The starting design is a 71-residue minibinder against a carboxypeptidase regulatory-like domain-containing protein from Planctomycetaceae. All structures and binding effects here are computed; none are measured.

Target: MITGRISGWMLCLVVLALGCGASEDEGKLPVVPASGTITVPGMETAGLTLLFLPADTTNTNAWSTVGADGRFDISTYDPGDGAAVGKYKVIISGGEGPLPEDDPRLAKIPAQYKDRDQTSWEIEITSDADSNHFDLSVE

Starting design: QEFDVDEVIDSLSDRLLRRFIRRYRRLTERRFAEGIESVEELREFAKRDPQFRFYVRLKREYFLRKIREEQ

The two are predicted to dock like this:
């Protein structure tokens, strides 16, 4: 008769642990701050979107919107939060809007920097946030 | 936080939702929401994925504009 109420106690403890483990961070990787600059000769780059494609497919991609003077912060889940440790290939994936045709500047960027298989841009994000500063140039 | 991603995704028409998911798959080369045919299930999956939610936040003004243009 009393044993049913003791089971409720164990379920409450398990629920609390699952609640903490299943918090809003469930399914998110640890991220480390990272930033850089991009230079495209003869072009204002503000508003371009960069896509960071992980070499390790268990990592997730990251994004940046290029700001004034070509500076960018890398973001995965929240603006400026960085990216998971690992190696990434980098492409220019767009500008205003989610599609390349939405920004006429994209037609003037060499195709290699818009293609994950051709891009020469590769960065490595480490657990040392102070080392995560990257300079990208279109040549 | 101040921008309700759930509301934006709920406001996408069936056509826009499928278009943006298809585009997202091409951009990221991820097997995002593969095998889901029901639009209702696609919408719920998209609302729960942390990376897709950030993509919606990143492109918020574009998403809102496309929603208005269809109305």
């Amino acid at each position: 008769m009393i044993t049913g109420r003791i089971s409720g106690w164990m379920l409450c403890l398990v629920v609390l642990a699952l609640g903490c483990g299943a918090s809003e961070d469930e399914g998110k990787l640890p991220v480390v701050p990272a930033s850089g600059t991009i230079t495209v000769p003869g072009m204002e780059t503000a508003g371009l979107t960069l896509l960071f494609l992980p070499a390790d497919t268990t990592n997730t991609n990251a994004w940046s919107t290029v700001g004034a003077d070509g500076r960018f912060d890398i973001s995965t889940y929240d603006p400026g939060d960085g990216a998971a440790v690992g190696k990434y290939k980098v492409i220019i994936s767009g500008g205003e809007g989610p599609l390349p045709e939405d920004d006429p500047r994209l037609a003037k960027i060499p195709a290699q920097y818009k293609d994950r298989d051709q891009t020469s841009w590769e960065i490595e994000i480490t657990s040392d946030a102070d080392s995560n500063h990257f300079d990208l140039s279109v040549e | 936080q101040e921008f309700d991603v759930d509301e934006v995704i709920d406001s996408l028409s069936d056509r826009l939702l499928r278009r943006f998911i298809r585009r997202y798959r091409r951009l990221t080369e991820r097997r995002f929401a593969e095998g889901i045919e029901s639009v209702e299930e696609l919408r719920e999956f998209a609302k729960r994925d942390p990376q897709f939610r950030f993509y919606v936040r990143l492109k918020r003004e574009y998403f809102l504009r496309k929603i208005r243009e269809e109305q």

The binder lays its fourth helix across strands and loops of the target. Binder Phe54, Tyr55 and Leu58 gather around target Trp63, joined by Leu27 from the second helix. Binder Gln51 hydrogen-bonds to target Asn61, while binder Arg57 and Glu29 form salt bridges with target Asp78 and Arg116, respectively. This design is the first lead, and each candidate is built on the current lead and compared with it.

## Candidate 1: position 51

Is Q51F likely to strengthen binding?

Prediction: No, it probably weakens it greatly.

Binder Gln51, in helix 4, rests against target Thr60 and Tyr77 and hydrogen-bonds to Asn61, including its backbone. With phenylalanine, the binder cannot be placed reliably. The ring is bulkier and cannot make those bonds, so this spot probably needs a polar group.

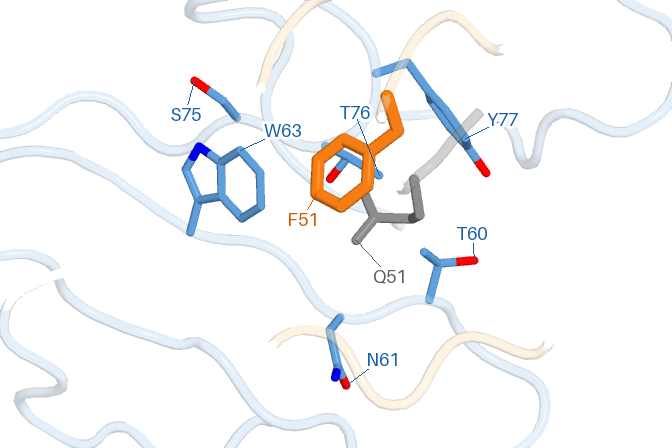
Q51F near target Thr60, Asn61 and Tyr77, with the old side chain gray, the new one orange and target residues blue. Each close-up shows one of several predicted models, with close polar atoms joined by dashes; only those that persist from model to model count as bonds in the text.

## Candidate 2: position 23

What happens to binding when the binder carries R23K?

Prediction: Binding probably stays level.

Binder Arg23, in helix 2, only grazes target Pro98 and Pro100. Lysine keeps the positive charge and forms a salt bridge with target Glu96, while binder Tyr62 loses contact with Pro98. Gain and loss may cancel, and the starting design remains the lead.

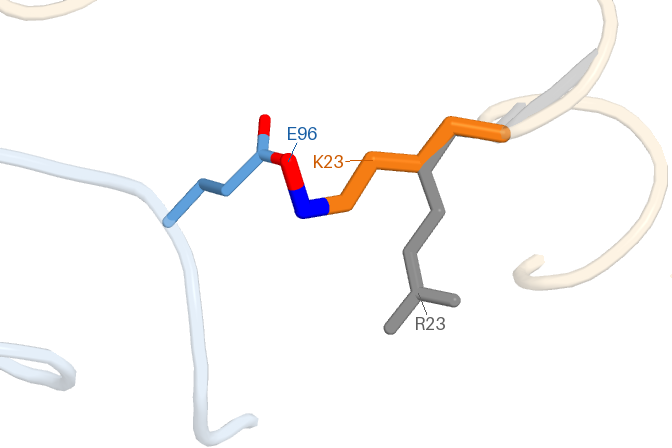
R23K beside target Glu96, with the old binder laid onto the new pose.

## Candidate 3: position 58

Might the L58K variant be expected to bind more poorly?

Prediction: Yes, much poorer binding is expected.

Binder Leu58, in helix 4, lies against target Trp63. Lysine yields no dependable model of the complex. A likely reason is that it brings a charge, which prefers water, into a hydrophobic cluster that leucine suits.

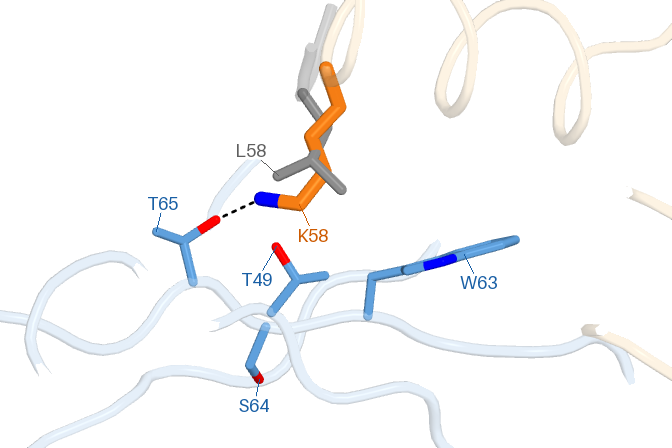
L58K near target Thr49, Trp63 and Thr65.

## Candidate 4: position 55

If the Y55R variant were made, would it lose grip on the target?

Prediction: Yes, its grip would loosen.

Binder Tyr55 also leans on target Trp63. Arginine gives up that contact for a salt bridge with target Glu96, and binder Gln51 now touches Trp63. The charge pair apparently does not repay the lost aromatic packing.

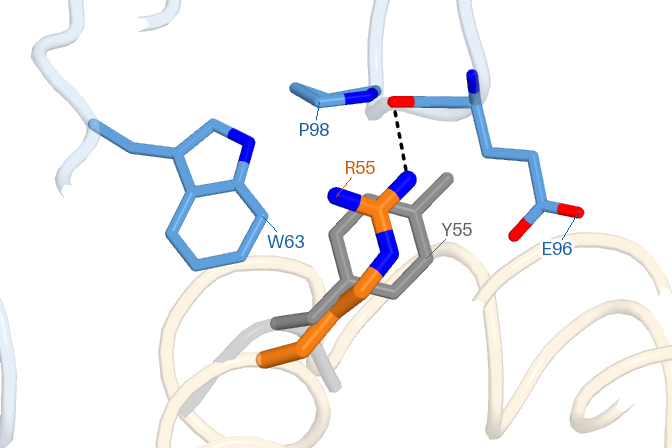
Y55R with target Trp63, Glu96 and Pro98.

## Candidate 5: position 57

How would you characterise the effect of R57L on binding?

Prediction: Neutral, with binding about the same.

Binder Arg57, in helix 4, pairs with target Asp78 and hydrogen-bonds to the backbone of Tyr77. Leucine loses both and merely brushes target Pro79. These polar links seem to add little, perhaps because water competes for them. The lead is unchanged.

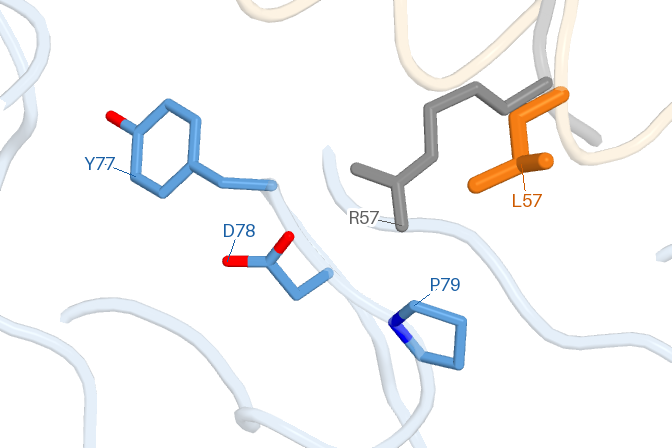
R57L beside target Tyr77, Asp78 and Pro79.

## Candidate 6: positions 38 and 59

Is S38T+K59Q likely to strengthen binding?

Prediction: Yes, likely.

Binder position 38, in a loop, has no lasting target contact as serine or threonine. In helix 4, Lys59 hydrogen-bonds to target Thr49 and the Gly95 backbone. Gln59 instead lies along target Glu96 and Gly97 and bonds to the Gly97 backbone, while binder Gln51 gains a hydrogen bond to Trp63. A neutral amide may suit this loop, but neither edit is tested alone. Both are carried forward in the new lead.

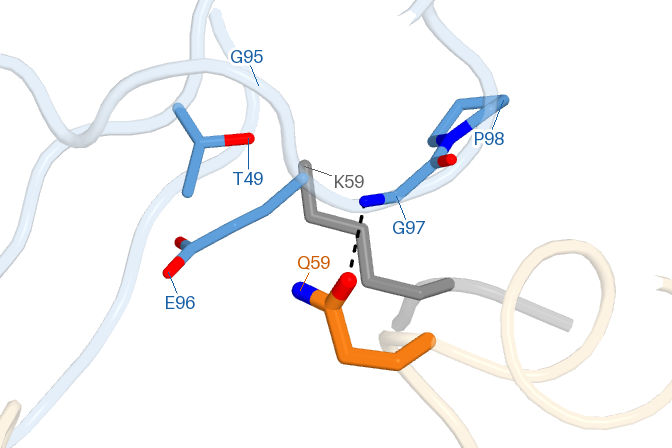
K59Q near target Thr49, Gly95, Glu96 and Gly97.

## Candidate 7: positions 30 and 57

What happens to binding when the binder carries R30A+R57I?

Prediction: Binding probably deteriorates sharply.

Binder Arg30, in a loop, skims target Thr60 and Asn61, and Arg57 holds Tyr77 and Asp78. Neither replacement keeps a contact. The binder shifts: its Thr28 gains contacts with Asn61 and Trp63, but the hydrogen bonds gained in candidate 6 by Gln51 and Gln59 vanish. Since R57L was tolerated, the lost salt bridge alone is an unlikely explanation. Either Ala30 or isoleucine, which is less comfortable in helices, could contribute.

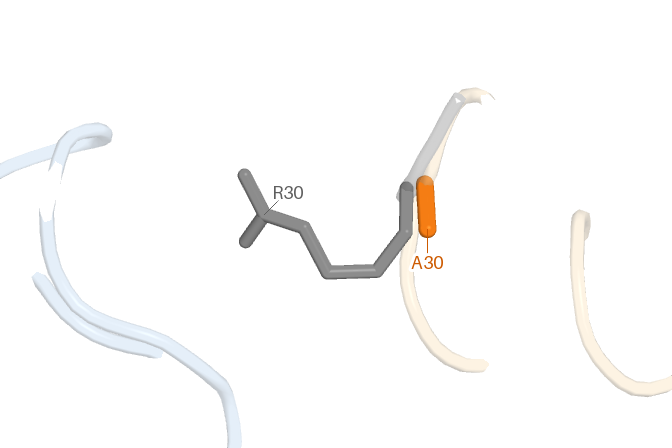
R30A with the old binder laid onto the new pose and no target residue close enough to draw.

## Candidate 8: positions 29 and 55

Might the E29R+Y55W variant be expected to bind more poorly?

Prediction: Yes, far poorer binding is expected.

Binder Glu29, in the loop after helix 2, pairs with target Arg116. Arg29 reaches target Asp117 but puts a positive charge beside Arg116. Binder Trp55 keeps the Trp63 contact and adds target Leu99, while Gln51 touches Trp63 without its former hydrogen bond. Charge repulsion, the larger ring or both may be responsible.

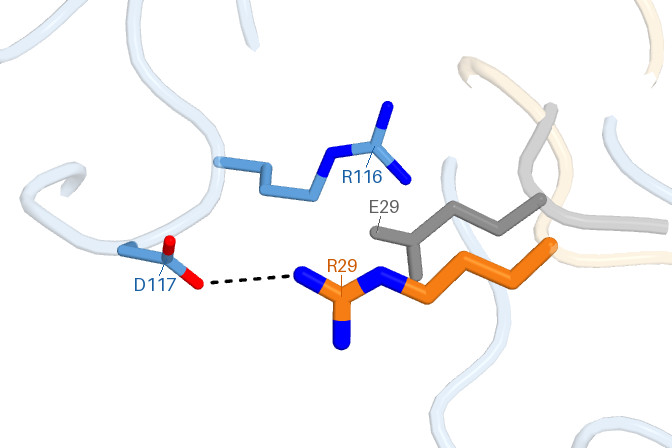
E29R beside target Arg116 and Asp117.

## Candidate 9: positions 23 and 54

If the R23V+F54Y variant were made, would it lose grip?

Prediction: Yes, its grip would loosen drastically.

In the current lead, binder Arg23 forms a salt bridge with target Glu96, and Phe54 nestles between target Trp63 and the stretch from Ser75 to Pro79. The variant finds no convincing placement. Valine cannot form the bridge, and tyrosine's hydroxyl may crowd the pocket, but these effects cannot be separated.

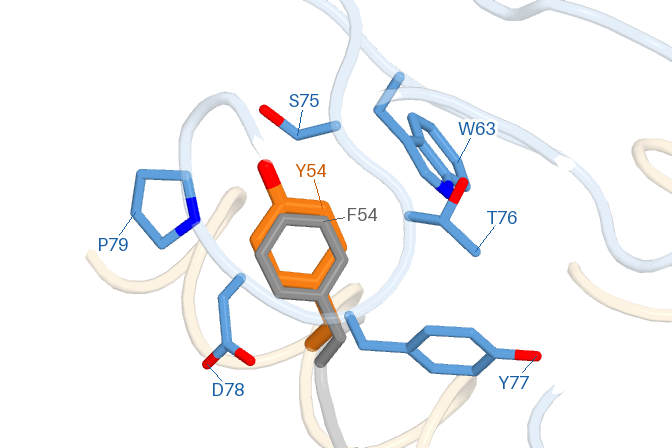
F54Y among target Trp63 and Ser75 to Pro79.

## Candidate 10: position 54

How would you characterise the effect of F54A on binding?

Prediction: Strongly unfavourable, as binding suffers badly.

Alanine removes the binder ring that spans target Trp63 and the Ser75 to Pro79 loop, and the modelled arrangement becomes uncertain. A methyl group cannot fill that space. This single edit suggests that Phe54 is an anchor.

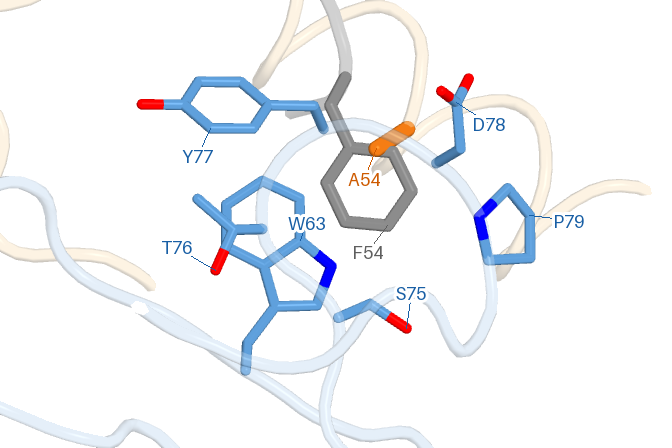
F54A among target Trp63 and Ser75 to Pro79.

## Candidate 11: positions 27 and 30

Is L27Q+R30E likely to strengthen binding?

Prediction: No, it probably weakens it severely.

In the current lead, binder Leu27 touches target Glu96 and bonds through its backbone to Arg116, while Arg30 lies lightly against Thr60 and Asn61. No trustworthy complex emerges after the edits. Losing a hydrophobic side chain or reversing a charge could each matter. Both candidates that replace Arg30 fare badly, though neither isolates it.

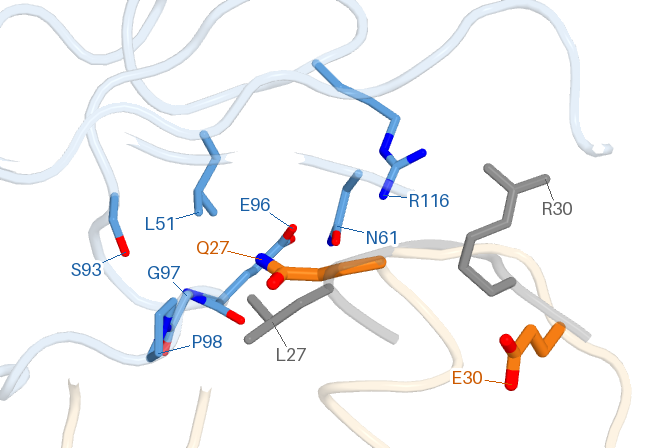
L27Q+R30E near target Leu51, Asn61, Glu96 and Arg116.

## Candidate 12: positions 48 and 66

What happens to binding when the binder carries R48T+K66R?

Prediction: Binding probably deteriorates sharply.

Neither binder Arg48, in helix 3, nor Lys66, in helix 4, has a persistent target contact, yet the variant cannot be positioned reliably. The contacts do not explain this. Threonine might unsettle helix 3, but that is conjecture.

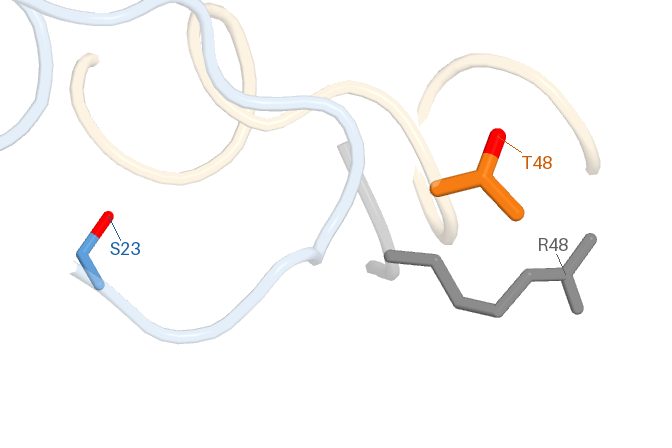
R48T with target Ser23.

## Candidate 13: positions 57 and 58

Might the R57L+L58K variant be expected to bind more poorly?

Prediction: Yes, much poorer binding is expected.

Binder Leu57 lacks arginine's links to target Tyr77 and Asp78, and Lys58 leaves Trp63 for Thr65. The binder moves, so its Arg26 and Glu29 let go of target Arg116 and its Thr28 leaves Asn61. On the starting design R57L was neutral and L58K very damaging, making lysine the probable cause.

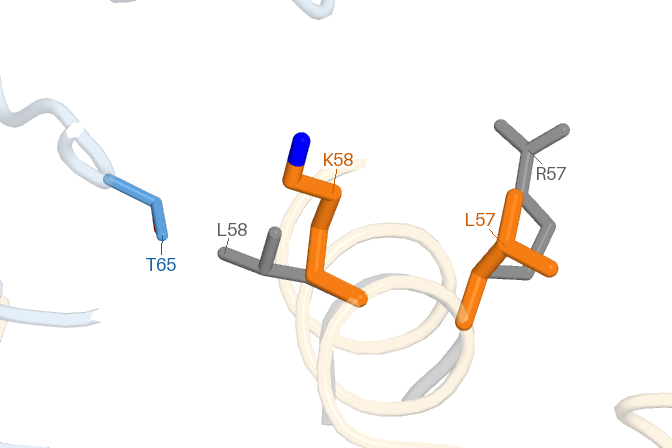
R57L+L58K with target Thr65, the old binder laid onto the new pose.

## Candidate 14: positions 23 and 26

If the R23K+R26Y variant were made, would it lose grip?

Prediction: Yes, its grip would loosen considerably.

In helix 2, binder Arg23 pairs with target Glu96, and the Arg26 backbone hydrogen-bonds to target Arg116. The variant has no well-defined placement. R23K was tolerated earlier, so suspicion falls on Tyr26. A backbone bond needs no particular side chain, however, so the contacts offer no direct explanation.

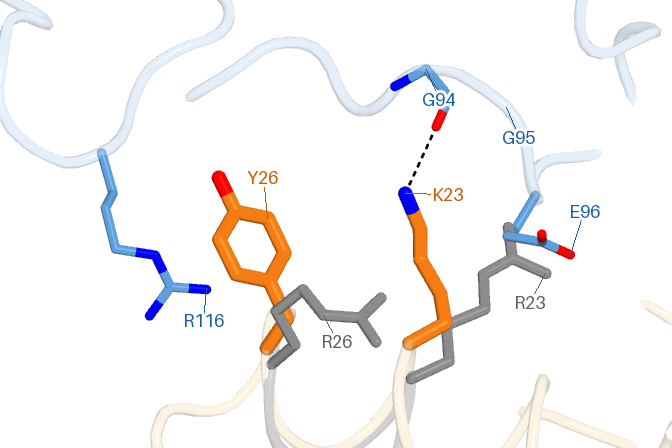
R23K+R26Y near target Gly94, Gly95, Glu96 and Arg116.

## Candidate 15: position 29

How would you characterise the effect of E29G on binding?

Prediction: Favourable, as binding improves.

Glycine gives up the binder's salt bridge with target Arg116 and only brushes that residue. Neighbouring binder Thr28 gains contact with target Trp63, while Gln51 loses its bond to the Asn61 backbone. Glycine's small size and flexibility may let the loop settle closer to Trp63. E29G joins S38T+K59Q in the current lead.

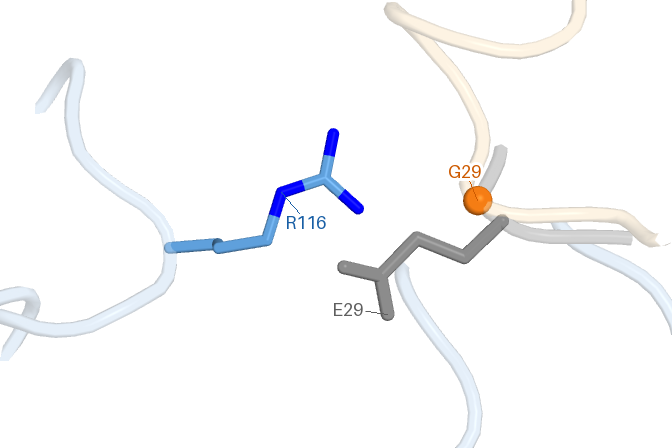
E29G beside target Arg116.

## Candidate 16: position 58

Is L58Y likely to strengthen binding?

Prediction: No, it probably weakens it greatly.

Binder Tyr58 keeps the contact with target Trp63, extends to Ser64 and Thr65, and hydrogen-bonds to the Thr65 backbone. Binder Arg19 and Arg23 also gain contacts. However, binder Pro50 loses target Lys28 and Tyr77, and Phe54 loses Pro79. The larger ring may lever helix 4 out of its seat. Together with the lysine results, this suggests a need for a compact, nonpolar side chain.

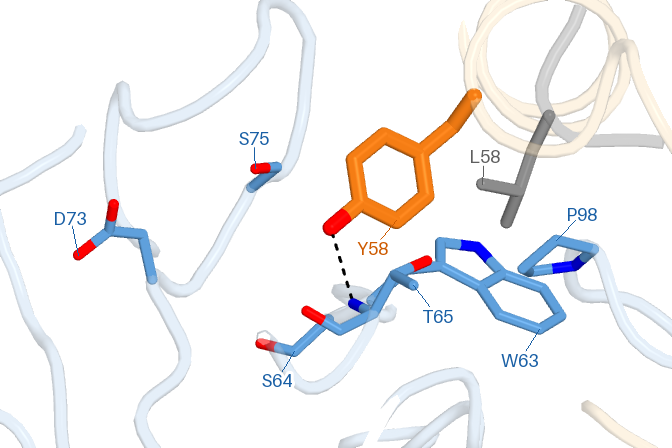
L58Y near target Trp63, Ser64 and Thr65.

## Candidate 17: position 26

What happens to binding when the binder carries R26F?

Prediction: Binding probably deteriorates steeply.

Binder Phe26 makes no lasting contact, and the backbone bond to target Arg116 disappears. The binder shifts, Leu27 loses its own bond to Arg116, and both Leu27 and Thr28 leave target Trp63. As with Tyr26, an aromatic ring here may disturb how the end of helix 2 sits.

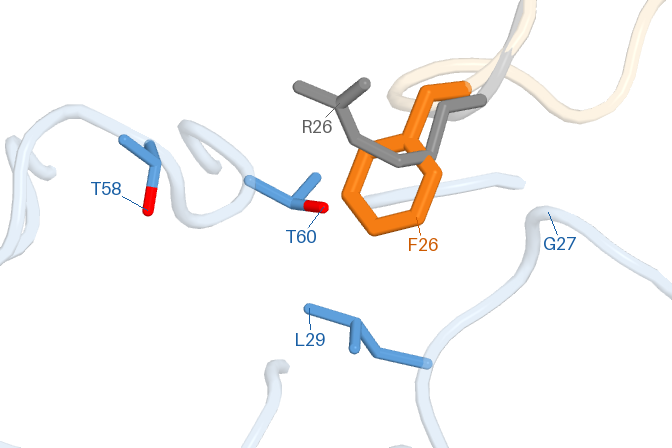
R26F with target Gly27, Leu29, Thr58 and Thr60, the old binder laid onto the new pose.

## The final design

The best design overall is candidate 15, carrying E29G+S38T+K59Q. It is predicted to bind far better than the starting design, and its interface is modelled with confidence.

Final design: QEFDVDEVIDSLSDRLLRRFIRRYRRLTGRRFAEGIETVEELREFAKRDPQFRFYVRLQREYFLRKIREEQ

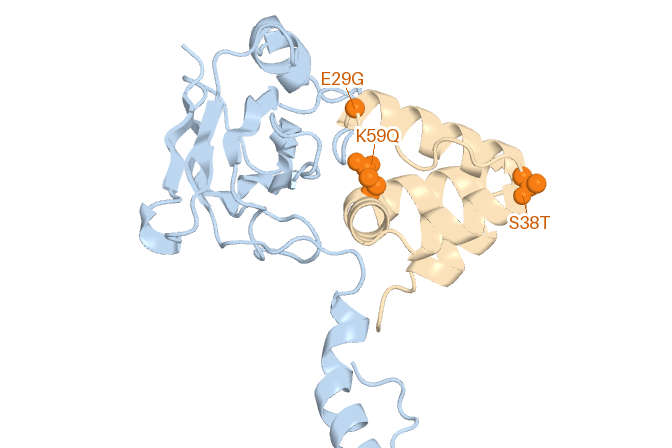
The whole final complex, with the target pale blue, the binder pale orange and side chains that differ from the start as orange spheres.

## What this target wants

The predictions favour a hydrophobic cluster around target Trp63. Binder position 54 wants phenylalanine, filling the space beside Ser75 to Pro79. Position 58 wants a compact nonpolar residue such as leucine, and position 55 does better with tyrosine than arginine. Binder Leu27 and Thr28 complete the cluster.

Alongside it, the models favour polar Gln51 bonding to target Asn61 and the Thr76 backbone, with binder Pro50 against target Tyr77. The backbones of binder Arg26 and Leu27 hold target Arg116, with glycine preferred to glutamate at position 29. Thr38 and Gln59 are supported only as a pair, and neither makes a steady contact in the final model.

The predictions argue against aromatic rings at binder positions 26 and 51, alanine at 54, and lysine or tyrosine at 58. Salt bridges appear less valuable here: those at 29 and 57 can each be given up, and adding one does not by itself improve predicted binding. Above all, the models disfavour new contacts won at the expense of the packing around target Trp63 and Tyr77.